# Edits to a minibinder against a Modestobacter AbiEi antitoxin

The target is an AbiEi antitoxin, a transcriptional regulator of a type IV toxin–antitoxin system from Modestobacter.

Target sequence (possibly a single domain): MHPTLRARAHQQLGVFTAAEARAAGYRPDEMRNACSSGRWVRIRRGVYETTTDLAEVVERRGGRHAIDCFATLAFLGRPQTAVSHSSAARLWGWPLRRDLDSAVRLTDPDQWRRGAGYLVNRAPLPSVHRTTRNRLPITSAARTLVDCAREWDLEDAVVAMDAALLRGQTTDGEPGQAGAAARR

Starting binder: RRLRRIRMSLESLLRLLRAAGLPEADDPARFRGAEVYEAASGSLIIFRTSPRYAYFIILRPGGRAVMFEFDR

Computed backbone of the complex, before any changes:
Amino acid sequence: MHPTLRARAHQQLGVFTAAEARAAGYRPDEMRNACSSGRWVRIRRGVYETTTDLAEVVERRGGRHAIDCFATLAFLGRPQTAVSHSSAARLWGWPLRRDLDSAVRLTDPDQWRRGAGYLVNRAPLPSVHRTTRNRLPITSAARTLVDCAREWDLEDAVVAMDAALLRGQTTDGEPGQAGAAARR
Amino acid sequence: RRLRRIRMSLESLLRLLRAAGLPEADDPARFRGAEVYEAASGSLIIFRTSPRYAYFIILRPGGRAVMFEFDR
């Protein structure tokens, strides 16, 4: 793999775009051959990962979903977008119901969008609701809990809240307003 | 995880929440109609929803009350 592309992909769990590969010096025929030979896996249109990196990362807890989050963020190309709702809950590591949809859930202050395997919710996202986990932009634990509580039944929401509090990911001193000021 | 519904008078609920460090317990109107549950973890959950807002209050064993409140 070209060293410039390898360095970029390492920042994104091994995920890279067609544009990033071209900028690193790959020609279209070289990229096609990497895919046909099985050296690269196409995660979604214009987004790739090497077979070796994919195999390594999916062995990590939540690794496949994190790859899907990186791939979707890279595809959308908006730096204001953060992983949210159930996707952020997965990345925070809370116990989740078994039938939880695997779609990538995102929040962007200026865009609503739905596509194959993802949903971007449009809602205010002040900097205090935004953090980084596993090198992904995600909603803070408190904002994630409120976002999930809007959509989940009582028992699932409480399980997540209990887990976050037990693990110290949000505290009793943190205002319950982390998502409480969120618009309806 | 299963929640067990707990019957509790408003007066008893307000005493519990005030002892757990929740200053909102000084306003009884906020808690009229609230539901109380016990989780398998031993936490108590106070939950209320209305057309305009909802809240969850989580009281972990040995801990202070933590309130999650949001507009609907």

All structures and changes in binding described here are computed predictions, not measurements.

## L3P/F47A

Binder loop residue L3 packs against target L154, E155 and V158 and makes a backbone hydrogen bond to E155, while strand residue F47 touches L154. The variant ranks higher and becomes the parent. The binder shifts, placing P3 against target V158, V159 and D162, and A47 still reaches L154. A rigid proline and a smaller strand residue may let it settle better against the helix, though neither edit is tested alone.

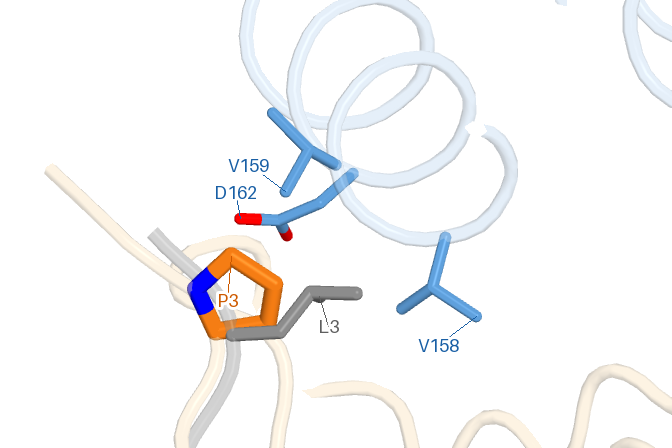
L3P near target V158, V159 and D162, with the old binder laid onto the new pose (old side chain gray, new orange, target residues blue). Here and below, any dashes link polar atoms that lie close in one sampled model; the text goes by what most predictions agree on, which may be fewer bonds.

## Y37V/A39Y

On the binder's first strand, Y37 contacts target V158 and A39 contacts D162. The variant ranks far lower, and the parent stays. No reliable binding geometry emerges. Valine may leave a gap, or tyrosine may crowd the helix where alanine fits.

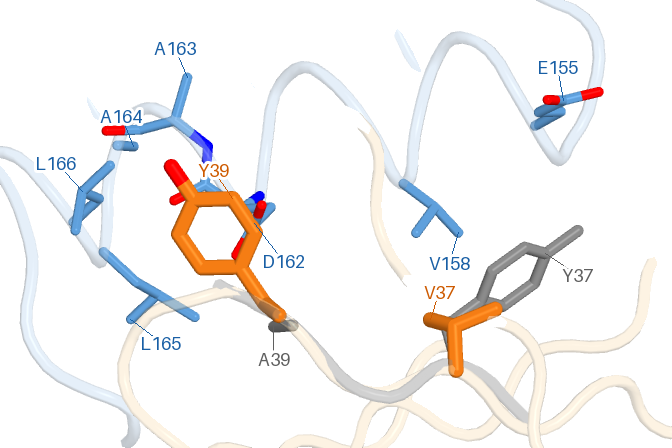
Y37V/A39Y laid onto the parent's pose, near target E155, V158 and D162 to L166.

## R1K/P3S/R72E

Binder R1 grazes target D162, P3 lies against V158, V159 and D162, and R72 hydrogen-bonds to the W152 backbone. This variant comes out far behind in the prediction and is dropped. Its placement is uncertain, so any cause is conjecture: serine gives up proline's rigidity and nonpolar surface, and glutamate adds negative charge near an acidic patch.

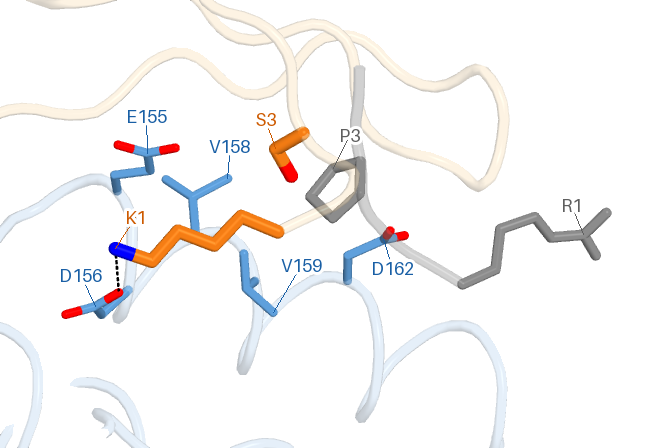
R1K and P3S near target E155, D156, V158, V159 and D162.

## A40R

Binder A40, in a loop, makes a backbone hydrogen bond to target D162. The variant is predicted to bind better and is carried forward. R40 keeps that bond, forms a salt bridge with D162 and packs against it and L166, while binder A39 and S41 lose their D162 contacts. In this parent, a long, positive side chain appears to suit an acid with a leucine beside it.

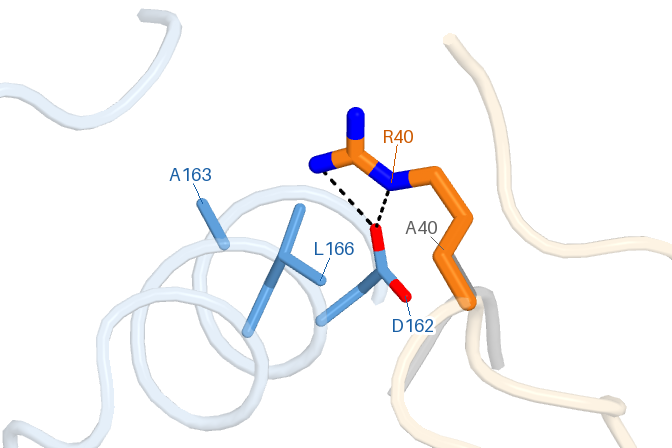
A40R near target D162, A163 and L166.

## L22V/R48A/E69D

Binder L22 and R48 have no consistent target contact, and E69 only brushes target G179. The variant ranks worse and is not kept. D69 gains a salt bridge with target R183, but binder T49 and F56 lose contact with L154. That lost packing, or changes within the binder's fold, may outweigh the new charge pair.

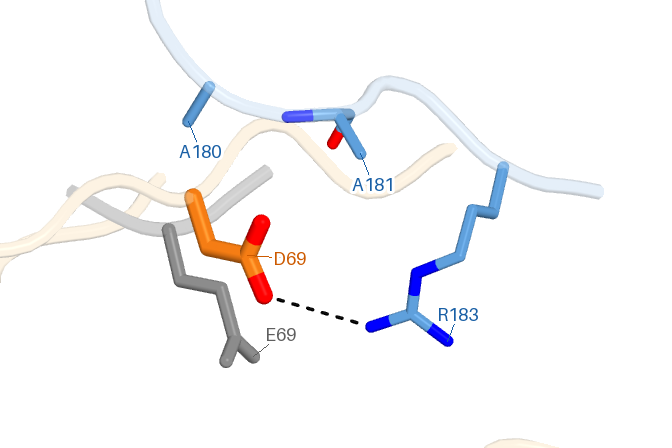
E69D near target A180, A181 and R183.

## F56A

From the third strand, binder F56 packs against target A149, L154, A157, V158 and M161. The edit is predicted to destabilize the complex greatly, so the parent stands. A56 reaches only M161, and binder I45, T49 and I58 also lose contacts. The ring probably fills a central hydrophobic pocket that a methyl group leaves mostly empty.

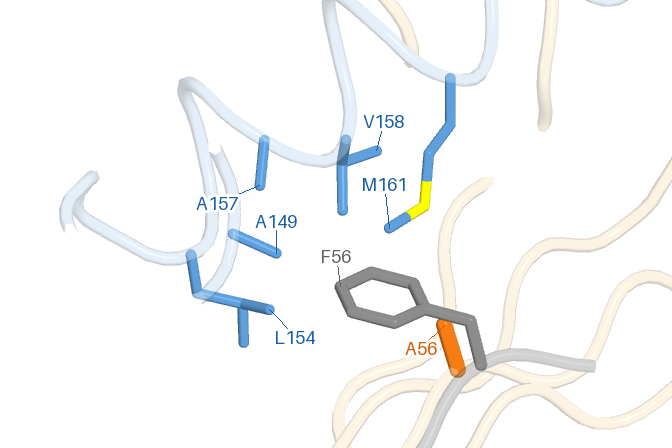
F56A near target A149, L154, A157, V158 and M161.

## I58A/V66I

Binder I58 touches target M161, L165 and P175, and V66 in the following loop touches D172 and G173. The ranking is essentially unchanged, and the parent is retained. A58 keeps only L165, while I66 lightly meets M161, L165 and T170. The larger residue may compensate for the smaller, or this region may simply be tolerant.

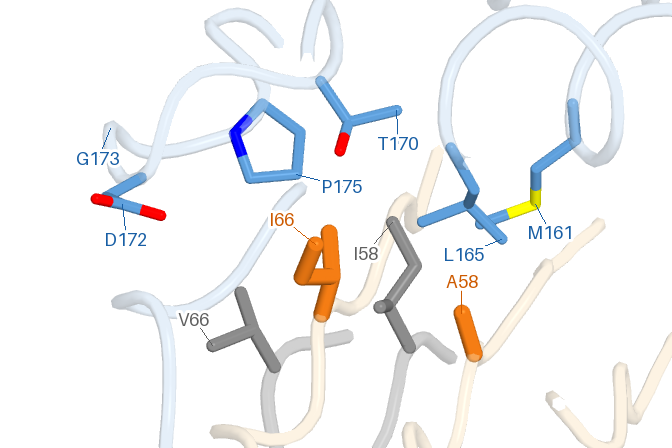
I58A/V66I near target M161, L165, T170, D172, G173 and P175.

## P3V

Binder P3 rests on target V158, V159 and D162. With valine there, the design ranks far lower and is set aside. V3 touches the same residues, so its own contacts do not explain the drop, although binder S41 and I45 lose L165. Proline's constraint on the backbone may be what matters, which would also fit the results with leucine and serine.

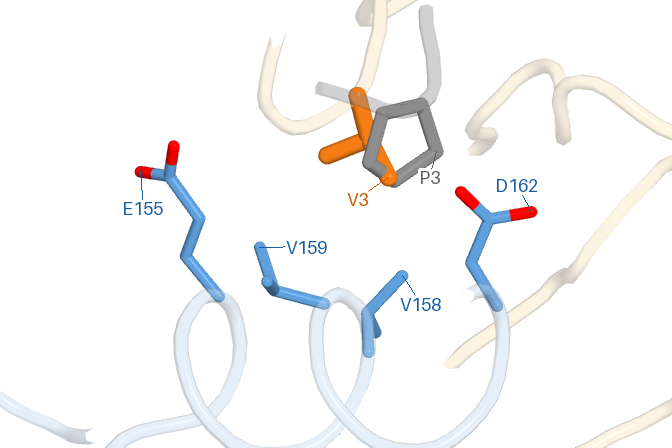
P3V near target E155, V158, V159 and D162.

## E35I/I45F

Binder strand residues E35 and I45 contact the same target helix, E35 at L154 and I45 at V158, M161, D162 and L165. The variant comes out about level in the prediction and does not replace the parent. I35 only skims L154, F45 keeps all but L165, and binder R40 loses its backbone bond to D162. There seems to be room for a ring, with no net benefit in this pairing.

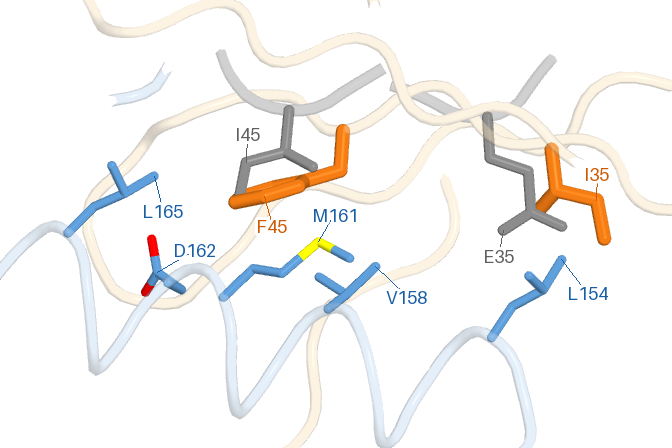
E35I/I45F near target L154, V158, M161, D162 and L165.

## A47G/E69F/R72Y

Binder A47 packs against target L154, E69 grazes G179, and R72 bonds to the W152 backbone. The variant is predicted to bind far worse and is discarded. In a shifted pose, G47 hardly reaches L154, F69 makes only glancing contact, and Y72 trades the hydrogen bond for packing on target R150. Glycine may also loosen the strand, but the edits cannot be separated.

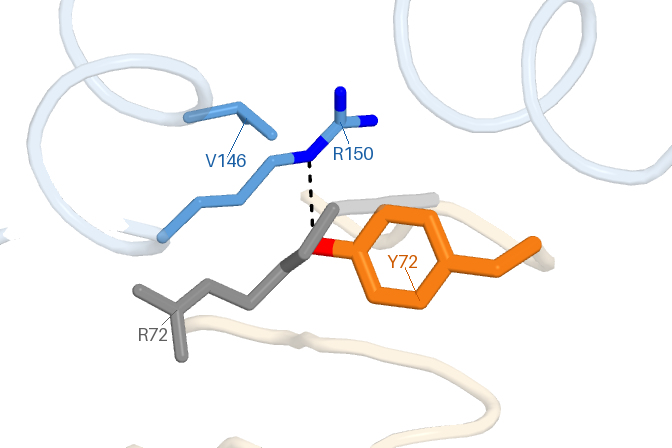
R72Y near target V146 and R150, with the old binder laid onto the new pose.

## I45V

Binder I45 spans target V158, M161, D162 and L165. Shortening it to valine ranks lower, leaving the parent in place. V45 retains only M161. Since phenylalanine is tolerated alongside E35I, the position probably needs at least the reach of isoleucine.

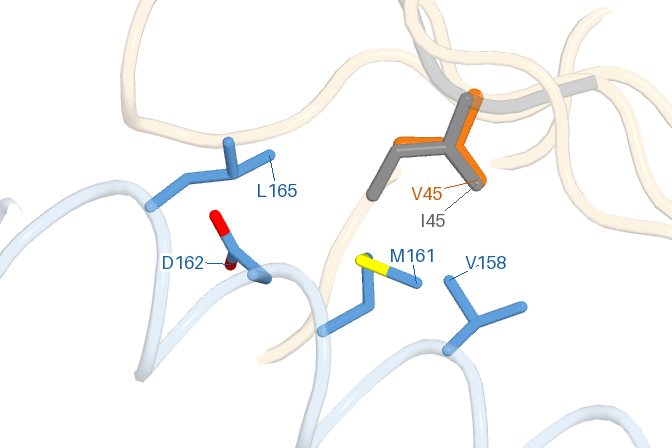
I45V near target V158, M161, D162 and L165.

## E35D/R40F

Binder E35 touches target L154, while R40 pairs with D162 and lies against L166. The variant comes out behind in the prediction and is not adopted. D35 scarcely reaches L154, and F40 keeps the backbone bond and packing at D162 but loses the salt bridge and L166. A rigid ring may suit this acidic site poorly, though E35D could share the cost.

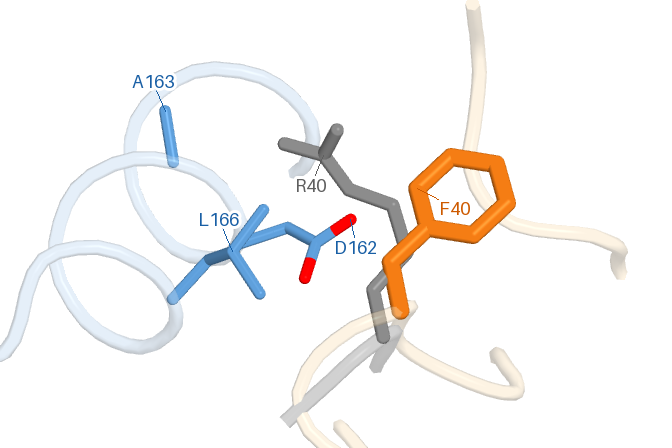
R40F near target D162, A163 and L166.

## S41G

Binder loop residue S41 touches target L165. The edit makes little difference to the ranking, and the parent remains. G41 has no lasting target contact, suggesting that the serine's packing contributes little.

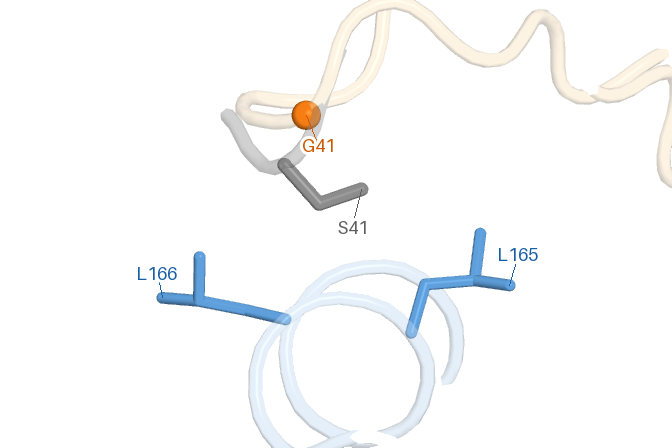
S41G near target L165 and L166.

## E35R/T49D/A54R

Binder E35 and T49 both contact target L154, whereas A54 on the third strand makes no stable contact. The combination is predicted to stabilize the complex and becomes the parent. R54 hydrogen-bonds to the backbone of target A149 and W152, D49 keeps the L154 contact, and R35 only brushes it. Arginine is well suited to donating bonds to exposed carbonyls at a helix end, a plausible source of the gain, although no variant isolates it.

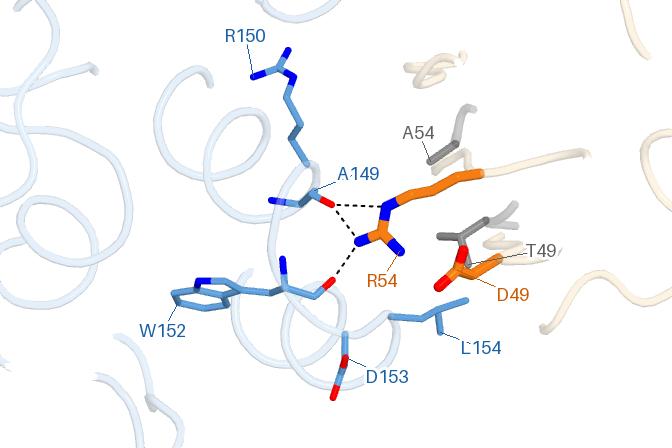
T49D and A54R near target A149, R150, W152, D153 and L154.

## R40A

Binder R40 has a salt bridge and a backbone hydrogen bond with target D162, and packs against it and L166. Restoring alanine ranks about the same, and the parent keeps R40. A40 loses the salt bridge but preserves the backbone bond and touches L166. The earlier benefit of arginine therefore seems to depend on the rest of the design.

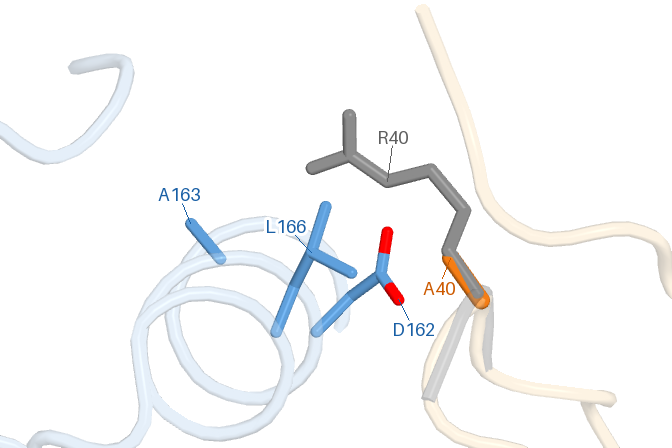
R40A near target D162, A163 and L166.

## Overall best design

The best design carries L3P/E35R/A40R/F47A/T49D/A54R. It ranks far higher than the starting binder, and its interface is predicted with confidence.

Sequence: RRPRRIRMSLESLLRLLRAAGLPEADDPARFRGARVYEARSGSLIIARDSPRYRYFIILRPGGRAVMFEFDR

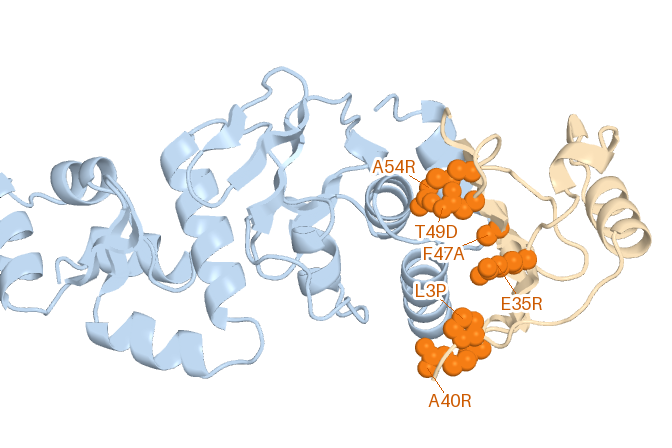
The final complex, with the target pale blue, the binder pale orange and side chains that differ from the start as orange spheres.

## What this target wants from a binder

The predictions favor a hydrophobic sheet laid against the target helix that bears L154, V158, M161 and L165. The clearest requirements are a large nonpolar side chain such as F56, enough length at binder position 45, and proline at position 3. Binder Y37, F68 and F70 extend the modelled packing, though none is tested alone.

Around this core, the favored design has alanine at 47, arginine at 54 bonding to the target backbone, and a loop whose backbone at 40 bonds to target D162. The arginine at 40 is dispensable in the final context, and changes at 41, or at 58 and 66 together, are tolerated.

The predictions argue against F56A, I45V and P3V individually, and against Y37V/A39Y as a pair. Glycine at 47, phenylalanine at 40 and replacements of R72 appear only in lower-ranked combinations, so they warrant caution without being individually ruled out.